The target is a DUF3806 domain-containing protein from Bacteroidota.

Target sequence: MSEQRLKLTRDDFEEWLFSLPDKQQEFKTLFFDKTGVKLDYSIEALDDIEAWLLNSFEKKEDLLKEDNKHLLDLIVSYVGGIFRENLNAKWDIDLENEKNAYYRLPIITNDQMSVPVSPHTLITASIGRKKGNFISTVLKNTIKNLNK

Starting binder: SDKILIEYYENVINLVTMLVKQNPNHEDVQEVKDALKANKAFLKELQDGHKAGKPLTKKTRKQVEKAISDLAELIAVMMS

Predicted structure:
Amino acid sequence: MSEQRLKLTRDDFEEWLFSLPDKQQEFKTLFFDKTGVKLDYSIEALDDIEAWLLNSFEKKEDLLKEDNKHLLDLIVSYVGGIFRENLNAKWDIDLENEKNAYYRLPIITNDQMSVPVSPHTLITASIGRKKGNFISTVLKNTIKNLNK
Amino acid sequence: SDKILIEYYENVINLVTMLVKQNPNHEDVQEVKDALKANKAFLKELQDGHKAGKPLTKKTRKQVEKAISDLAELIAVMMS
């Protein structure tokens, strides 16, 4: 992930963006096959996803294994999609400033957000924090901050 | 390349520092402050070594990359 992140091009990012609707549908199908739960692209779906993450992975390194690279991409695509919708935001990437804290990392942001959201880091943090509602709490807090 | 990685690390530390200042009452803020203290000390060591012409070893680069990844997660913690 970090090595791939450092080598992404603008064309790679645009191609990734084009793929997101298909990946989001693929994740929904995969999640139903694994859990019997039909995700509905809601904030509440984030808690279902986090519960599954906590039951499936003891630590973030288990998810970050090469064999799970595609799975992680699907989760990022779906979780990020929920954030994009609820924040009226866009996906973005910084491919030019190598000193930017978010350099080459896909983020969710808009003009009113002082700190962008990285779905990748939300997912890994949620496994480490083991709260069960970590991802949805970040979204709810961000919505609250933007409504001020 | 060493300079770029070190400056990247510094900018992530600065972002987390800003979040601590903006959210002093966050329930996890002391954990994040403790992590910042350790990371700021490591950053100074790297900066001093670079000024002295000491190239980063492969092991040290991995340590910096892991530290950056851990700090990025603390950004999410401060947003929670």
């Amino acid at each position: 992930m970090s090595e791939q992140r450092l080598k992404l091009t603008r064309d790679d990012f645009e191609e990734w963006l084009f793929s997101l609707p298909d990946k989001q549908q693929e994740f929904k199908t995969l999640f139903f096959d694994k859990t019997g739960v039909k995700l509905d692209y809601s904030i509440e779906a984030l808690d279902d996803i986090e519960a599954w993450l906590l039951n499936s992975f003891e630590k973030k390194e288990d998810l970050l294994k090469e064999d799970n690279k595609h799975l992680l991409d699907l989760i990022v695509s779906y979780v990020g999609g929920i954030f994009r919708e609820n924040l009226n935001a866009k996906w973005d990437i910084d491919l030019e400033n190598e000193k930017n804290a978010y350099y080459r990392l896909p983020i969710i942001t808009n003009d009113q957000m002082s700190v962008p959201v990285s779905p990748h880091t939300l997912i890994t943090a949620s496994i480490g924090r083991k709260k069960g509602n970590f991802i949805s709490t970040v979204l709810k807090n961000t919505i609250k901050n933007l409504n001020k | 390349s060493d300079k770029i990685l070190i400056e990247y690390y510094e900018n992530v530390i600065n972002l987390v520092t800003m979040l601590v200042k903006q959210n002093p009452n966050h329930e996890d803020v002391q954990e994040v402050k403790d992590a910042l203290k350790a990371n700021k000390a490591f950053l100074k060591e790297l900066q001093d070594g670079h000024k002295a012409g000491k190239p980063l070893t492969k092991k040290t680069r991995k340590q910096v990359e892991k530290a950056i990844s851990d700090l990025a997660e603390l950004i999410a913690v401060m947003m929670s």

The structures here are computed, and each change in binding is a prediction, not a measurement.

## Trial 1: D28L + E31Y + V77T

Three replacements go in together. On the binder's second helix, Asp28 and Glu31 each form a salt bridge with the target's Arg129. On the third helix, Val77 rests against Arg129 and Phe134.

By the model's reckoning, the D28L + E31Y + V77T mutant is a far weaker binder than the starting design, which stays the best so far. Leu28 lies along Arg129, but Tyr31 and Thr77 have only slight contact with the target. Binder Glu27 also loses its salt bridge with Lys131, and binder Lys66 comes near the like-charged Lys60. A likely reason is that Arg129 loses both acidic partners at once, though the three replacements can't be judged separately.

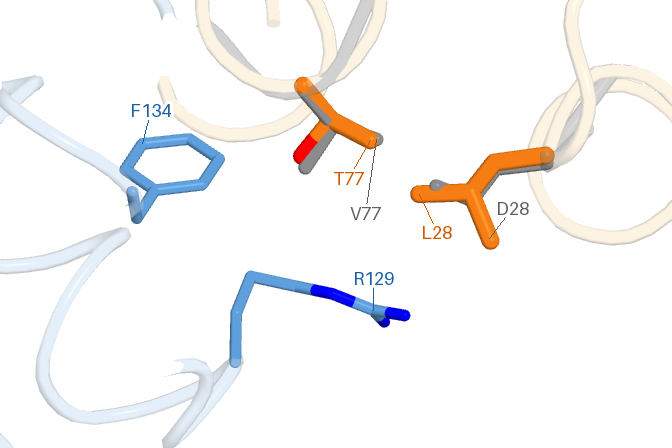
Close-up of D28L and V77T, with the old side chains in gray, the new ones in orange and the target's Arg129 and Phe134 in blue. These views use one predicted model apiece and draw its polar contacts as dashes; the discussion ignores those that don't recur across predictions.

## Trial 2: E7S + L19A + D28E

Let's talk about E7S + L19A + D28E. On the binder's first helix, Glu7 lies against the target's Lys99 and forms a salt bridge with it, while Leu19 only grazes Val115. Asp28 pairs with Arg129.

The mutant is predicted to bind less well than the best design so far, so none of the three is kept. Ser7 and Ala19 make no lasting contact with the target, while Glu28 pairs with both Arg129 and Lys131. Nearby, binder Asn11 and Leu15 now touch Ala101, but Ile4 loses Glu98 and Tyr8 loses Asn100. Losing the charge pair with Lys99 may be part of the cost.

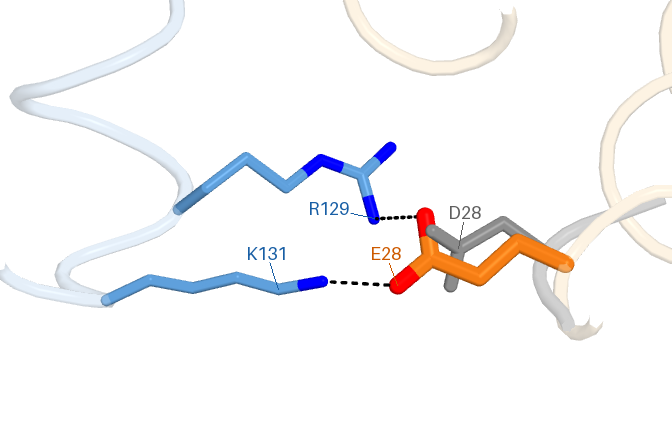
Close-up of D28E, with the target's Arg129 and Lys131.

## Trial 3: D28E

This mutant carries D28E alone. Asp28, at the start of the binder's second helix, forms a salt bridge with the target's Arg129.

What happens to binding with D28E, in the prediction, is that it stays about where it was, and the best design so far is unchanged. Glu28 reaches both Arg129 and Lys131, but binder Glu27 gives up its own salt bridge with Lys131. One acid probably just takes over from the other. The loss in Trial 2 therefore more likely comes from E7S, L19A or the two together.

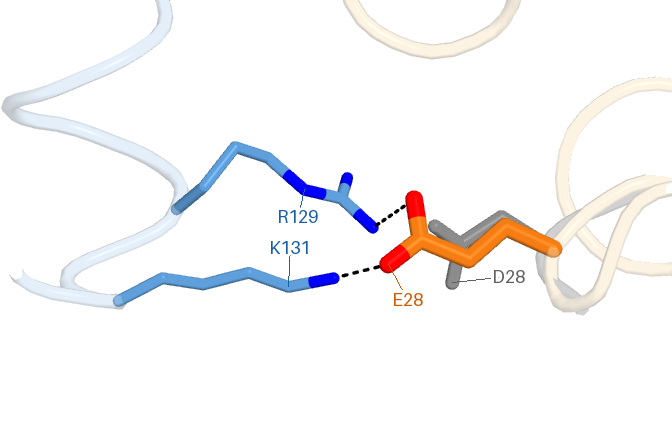
Close-up of D28E made alone, with the target's Arg129 and Lys131.

## Trial 4: V12I + E31D + M79F

Val12, on the binder's first helix, rests against the target's Ala101. Glu31 holds Arg129 by a salt bridge. Met79, near the end of the third helix, touches Val138, and its backbone hydrogen-bonds to Asn141.

By the model's reckoning, the V12I + E31D + M79F mutant is a weaker binder than the best design so far, which stands. Yet Ile12 still touches Ala101, Asp31 still pairs with Arg129, and Phe79 keeps the backbone hydrogen bond while moving from Val138 to Val115. Binder Asp28 even adds a salt bridge with Lys131, and Glu73 touches Thr121. These contacts don't explain the loss.

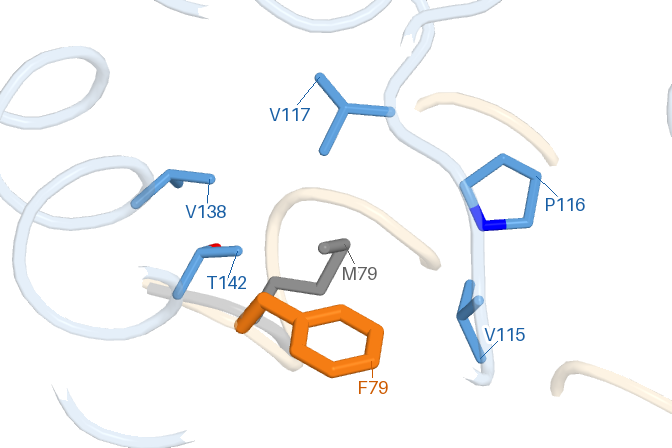
Close-up of M79F, with the target's Val115, Pro116, Val117, Val138 and Thr142.

## Trial 5: S80F

Let's talk about S80F. Ser80 is the binder's last residue. It sits against the target's Phe134, and its backbone hydrogen-bonds to Asn141.

The replacement is predicted to leave binding about the same, and it isn't carried forward. Phe80 covers more of the target, touching Lys131, Phe134 and Thr137, but its backbone hydrogen bond to Asn141 is gone. Binder Met79 also picks up Val115 and Val117. The extra aromatic contact may simply pay for the lost hydrogen bond.

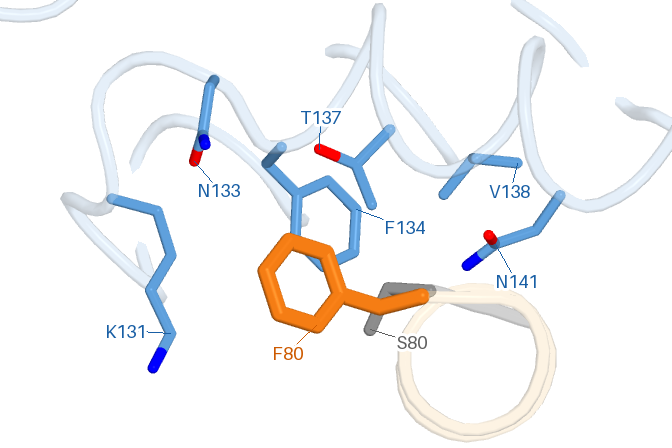
Close-up of S80F, with the target's Lys131, Asn133, Phe134, Thr137, Val138 and Asn141.

## Trial 6: Y8N

Tyr8 is on the binder's first helix, facing a target loop. It lies against Asn100 and Ala101, and its side chain hydrogen-bonds to the backbone of Ala101.

What happens to binding with Y8N is that it is predicted to go up, and the mutant becomes the best design so far. Asn8 hydrogen-bonds to the loop backbone at Glu98 and Asn100 and rests against Lys99. Elsewhere, binder Glu73 now touches Thr121. A small polar side chain probably suits this stretch of exposed polar backbone.

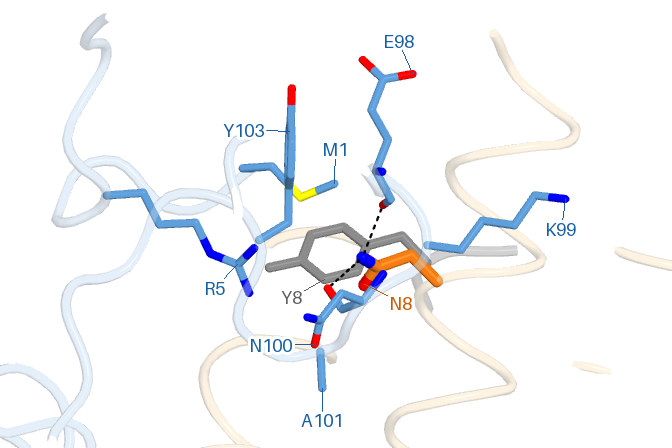
Close-up of Y8N, with the target's Met1, Arg5, Glu98, Lys99, Asn100, Ala101 and Tyr103.

## Trial 7: D28S

From here, every mutant is built on the design with Asn8. This one swaps Asp28, which forms a salt bridge with the target's Arg129, for an uncharged serine.

By the model's reckoning, the D28S mutant is about as good a binder as the best design so far, which is kept. Ser28 has only slight contact with Arg129, so the salt bridge is lost. Binder Glu31 still pairs with the same arginine, which may be why the loss costs so little.

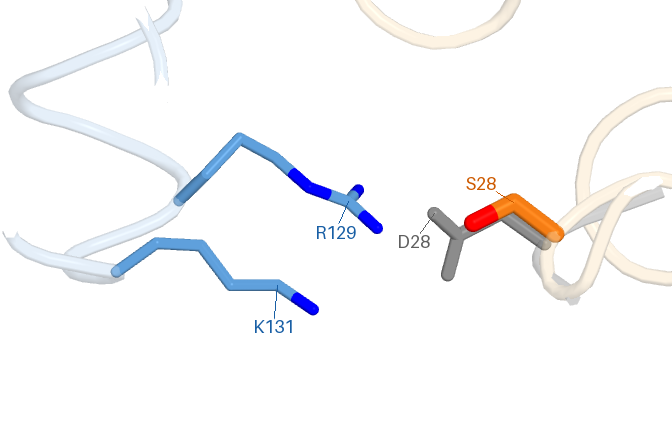
Close-up of D28S, with the target's Arg129 and Lys131.

## Trial 8: E65I

Let's talk about E65I. Glu65 is on the binder's third helix and makes no lasting contact with the target.

The replacement is predicted not to change binding noticeably, and the best design so far stays as it is. Ile65 makes no lasting contact either. With nothing lost or gained at the interface, a flat result is unsurprising.

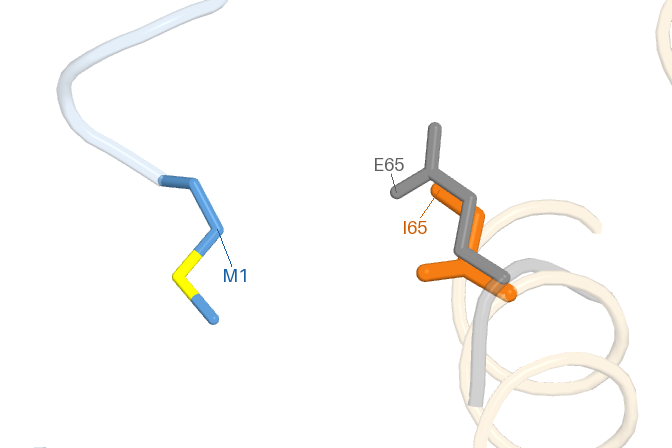
Close-up of E65I, with the target's Met1.

## Trial 9: E73V

Glu73, on the binder's third helix, is a busy residue. It touches the target's Lys60, Thr121, Thr124 and Ala125, forms a salt bridge with Lys60 and hydrogen-bonds to Thr124.

What happens to binding with E73V is that it is predicted to go down a long way, so Glu73 stays. Val73 touches only Ala125. Binder Asp70 also loses its salt bridge with Lys60, and Leu15 loses Tyr102. Valine has neither the charge to pair with Lys60 nor a polar group to offer Thr124, and that is the likely reason.

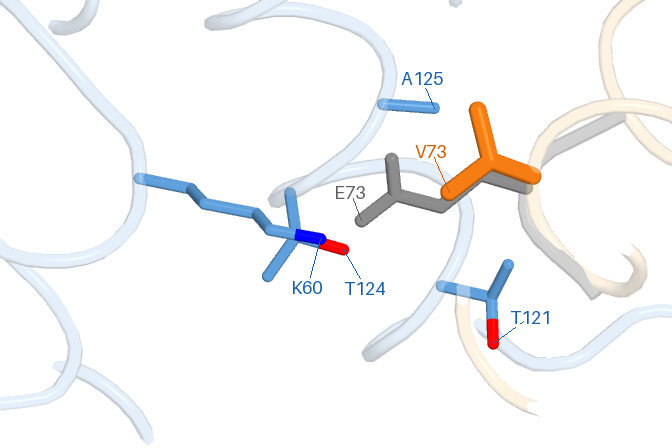
Close-up of E73V, with the target's Lys60, Thr121, Thr124 and Ala125.

## Trial 10: V77L

Val77, one turn further along the same binder helix, lies against the target's Arg129 and Phe134. Leucine is a slightly larger hydrophobic side chain.

By the model's reckoning, the V77L mutant is about as good a binder as the best design so far, and valine is kept. Leu77 stays against Arg129 but gives up Phe134. The two side chains are so alike in character that the small change in contact probably matters little.

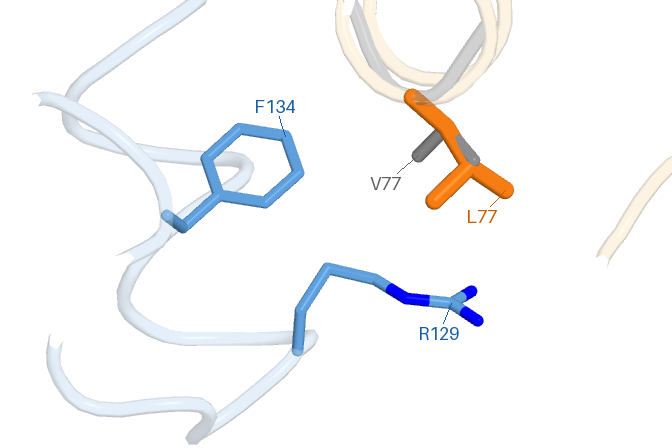
Close-up of V77L, with the target's Arg129 and Phe134.

## Trial 11: N8K + A72I + A76P

Let's talk about N8K + A72I + A76P. Asn8 hydrogen-bonds to the target's backbone at Glu98 and Asn100 and touches Lys99. On the third helix, Ala72 only brushes Thr121, and Ala76 sits against Phe134.

The mutant is predicted to bind better than the best design so far and takes its place, with all three replacements carried forward. Lys8 still touches Lys99 but loses the hydrogen bonds and sits near the like-charged Arg5. Ile72 reaches Ala101, Tyr102 and Thr121, and Pro76 touches Thr121 as well as Phe134. Binder Leu15 loses Tyr102. The added hydrophobic contact from Ile72 is a plausible source of the gain, but no single replacement can claim it.

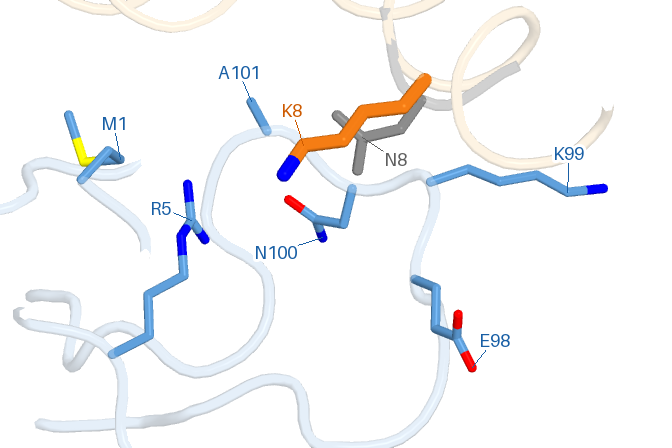
Close-up of N8K, with the target's Met1, Arg5, Glu98, Lys99, Asn100 and Ala101.

## Trial 12: K21E

The starting point now has Lys8, Ile72 and Pro76. Lys21, on the binder's first helix, makes no lasting contact with the target, and this replacement reverses its charge.

What happens to binding with K21E, in the prediction, is that it stays about put. The best design so far keeps its lysine. Glu21 makes no lasting contact either, so the charge probably sits too far from the target to matter much.

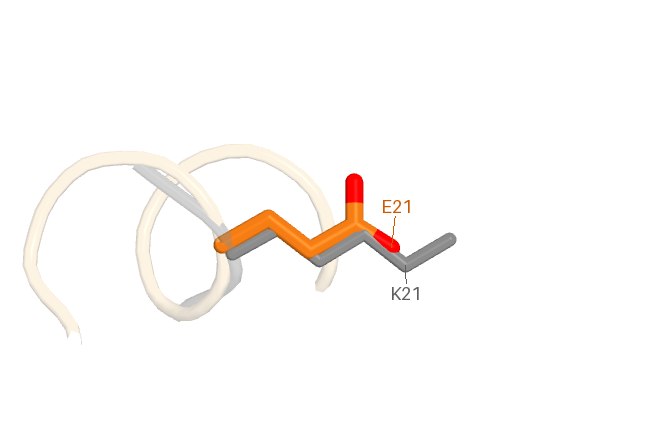
Close-up of K21E, with no target residue near enough to be drawn.

## Trial 13: L15V + E27R + I75Q

Leu15, on the binder's first helix, lightly touches the target's Ala101 and Val115. Glu27, in the loop before the second helix, forms a salt bridge with Lys131. Ile75, on the third helix, lightly touches Ala101, Tyr102 and Val115.

By the model's reckoning, the L15V + E27R + I75Q mutant is a weaker binder than the best design so far, which stays. Val15 loses its contact, and Arg27 faces Lys131 with the same charge. Gln75 does gain hydrogen bonds, to Tyr102 and to the backbone of Pro116, and rests against Tyr102 and Val115. Replacing an attraction with a repulsion at Lys131 may be part of the cost, though the three changes aren't separated.

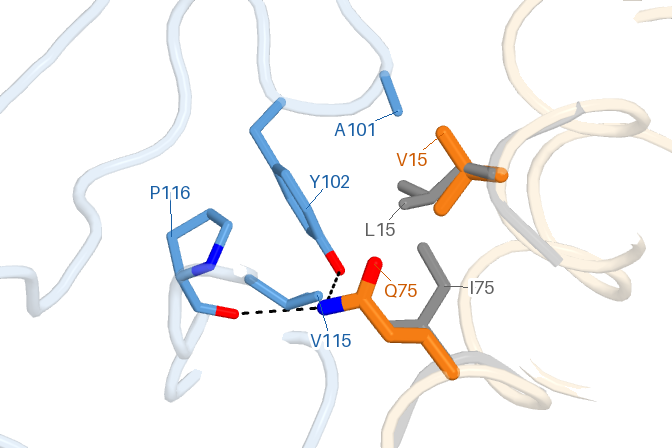
Close-up of L15V and I75Q, with the target's Ala101, Tyr102, Val115 and Pro116.

## Trial 14: S69F

Let's talk about S69F. Ser69, on the binder's third helix, has only slight contact with the target's Lys60.

The replacement is predicted to leave binding about the same, and serine is kept. Phe69 makes new contacts with Met1, Thr121 and Thr124. At the same time, binder Lys66 comes near the like-charged Lys60, and Pro76 trades Thr121 for Leu122. The new aromatic contact may be offset by that crowding of positive charge.

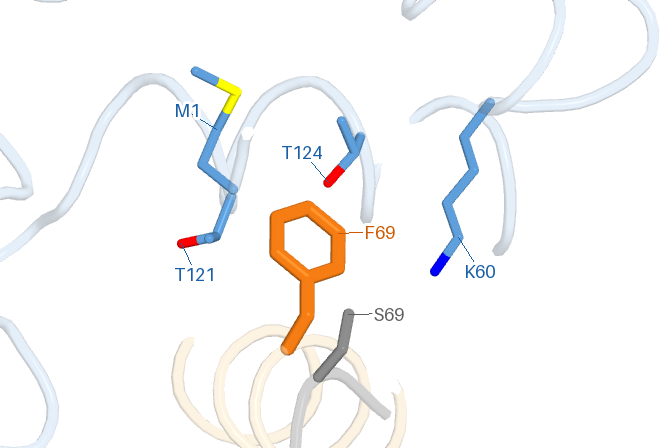
Close-up of S69F, with the target's Met1, Lys60, Thr121 and Thr124.

## Trial 15: I72V

Ile72, which arrived in Trial 11, touches the target's Ala101, Tyr102 and Thr121. Valine is a little shorter.

What happens to binding with I72V is that it is predicted to stay about put, and isoleucine remains. Val72 keeps Ala101 and Tyr102 and gives up Thr121. It is still a branched hydrophobic side chain, which is probably enough here.

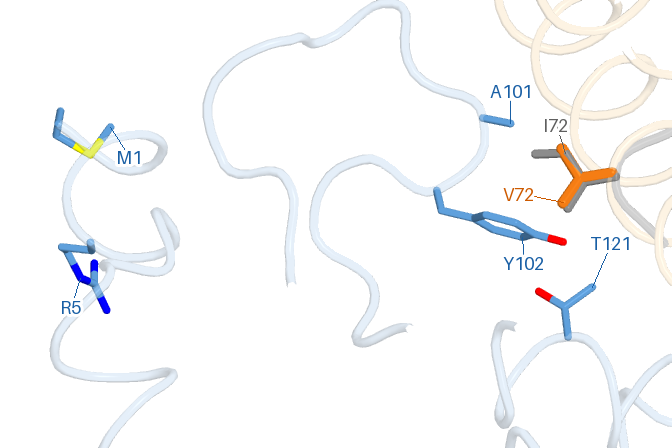
Close-up of I72V, with the target's Met1, Arg5, Ala101, Tyr102 and Thr121.

## Trial 16: D28E + E73A + I75F

Asp28 pairs with the target's Arg129. Glu73 touches Lys60, Thr124 and Ala125, with a salt bridge to Lys60 and a hydrogen bond to Thr124. Ile75 lightly touches Ala101, Tyr102 and Val115.

By the model's reckoning, the D28E + E73A + I75F mutant is a far weaker binder than the best design so far, which is unchanged. Glu28 pairs with both Arg129 and Lys131, Phe75 settles against Ala101 and Tyr102, and binder Pro76 gains Leu122. Ala73, however, keeps only slight contact with Thr121 and Ala125. Losing the charge pair with Lys60 is the likeliest cause, as E73V alone was also predicted to be very costly, but I75F may contribute.

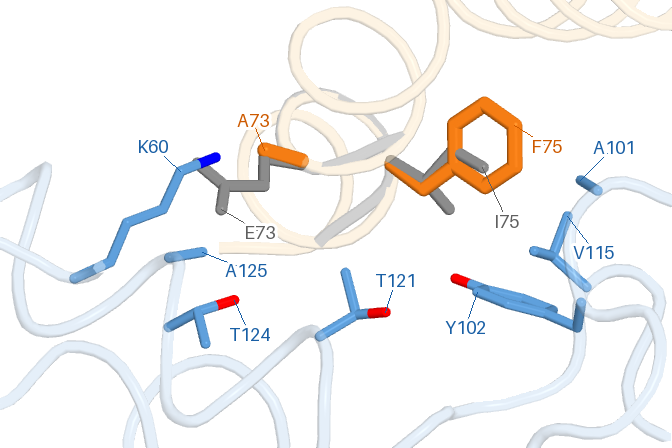
Close-up of E73A and I75F, with the target's Lys60, Ala101, Tyr102, Val115, Thr121, Thr124 and Ala125.

## Trial 17: K8L + D28W + I72L

Let's talk about K8L + D28W + I72L. Lys8 touches the target's Lys99 and sits near the like-charged Arg5. Asp28 pairs with Arg129, and Ile72 touches Ala101, Tyr102 and Thr121.

Together they are predicted to leave binding about the same, and none is carried forward. Leu8 touches Lys99 and Ala101, Leu72 keeps all three of its predecessor's contacts, and Trp28 only grazes Arg129. Binder Pro76 trades Thr121 for Leu122, and Met79 loses Val138. Relief from the like charge at Arg5 may balance the lost salt bridge at Arg129.

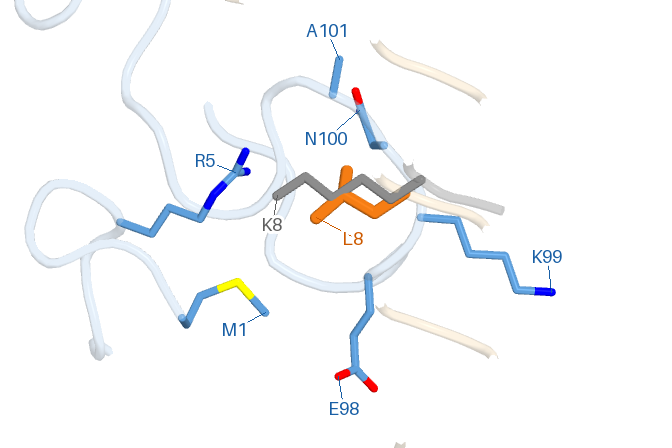
Close-up of K8L, with the target's Met1, Arg5, Glu98, Lys99, Asn100 and Ala101.

## Trial 18: M79V

Met79, next to last in the binder, touches the target's Val138, and its backbone hydrogen-bonds to Asn141.

What happens to binding with M79V, in the prediction, is that it stays about put, so methionine is kept. Val79 preserves both the contact and the backbone hydrogen bond. Binder Pro76 gains Leu122, while Ile72 loses Tyr102. One hydrophobic side chain seems to serve about as well as the other.

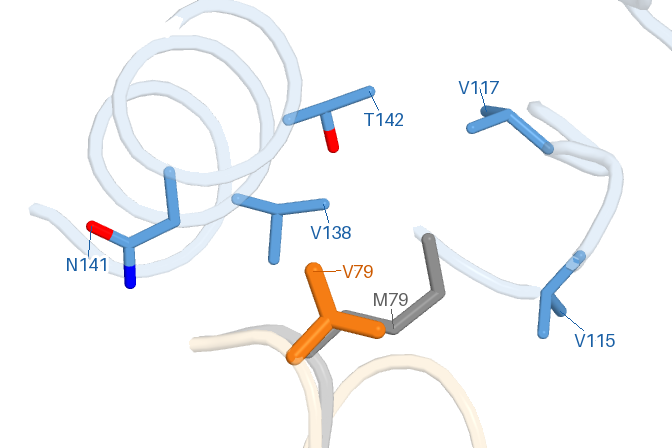
Close-up of M79V, with the target's Val115, Val117, Val138, Asn141 and Thr142.

## Where the design stands

The best design overall is the one from Trial 11. It differs from the start by Y8K + A72I + A76P and is predicted to bind far better.

Final binder: SDKILIEKYENVINLVTMLVKQNPNHEDVQEVKDALKANKAFLKELQDGHKAGKPLTKKTRKQVEKAISDLIELIPVMMS

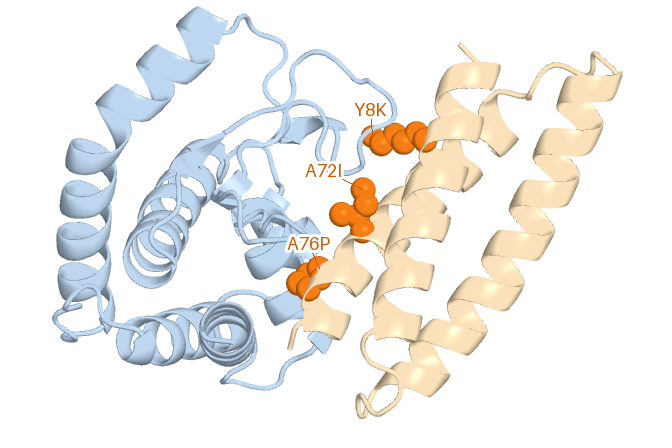
The whole final complex, with the target in pale blue, the binder in pale orange and the side chains that differ from the start as orange spheres.

## What this target wants from a binder

The predictions favor acids facing the target's basic residues. Glu73 is the clearest case: it meets Lys60 and Thr124, and both mutants that lose it are predicted to fall far. An uncharged side chain is best avoided there. Glu7 opposite Lys99, Glu27 opposite Lys131 and Glu31 opposite Arg129 look worth keeping, though they were replaced only in combinations. Position 28 is forgiving, since glutamate or serine does about as well as aspartate.

Position 72 favors a medium-sized hydrophobic side chain against Ala101 and Tyr102. Isoleucine and valine are predicted to be about equal there, and leucine is tolerated in a combination. Position 77 accepts valine or leucine, and position 79 methionine or valine. Phenylalanine at 79 appeared only in a weaker combination, so it remains doubtful.

At position 8, asparagine is predicted to beat tyrosine. Lysine came in with the later gain, but its own share is unknown. Pro76 belongs to that same gain and is equally untested alone.

Positions 21 and 65 make no lasting contact and offer little to work with. New contact isn't enough by itself either: a phenylalanine at 69 or 80 touches more of the target without a predicted benefit.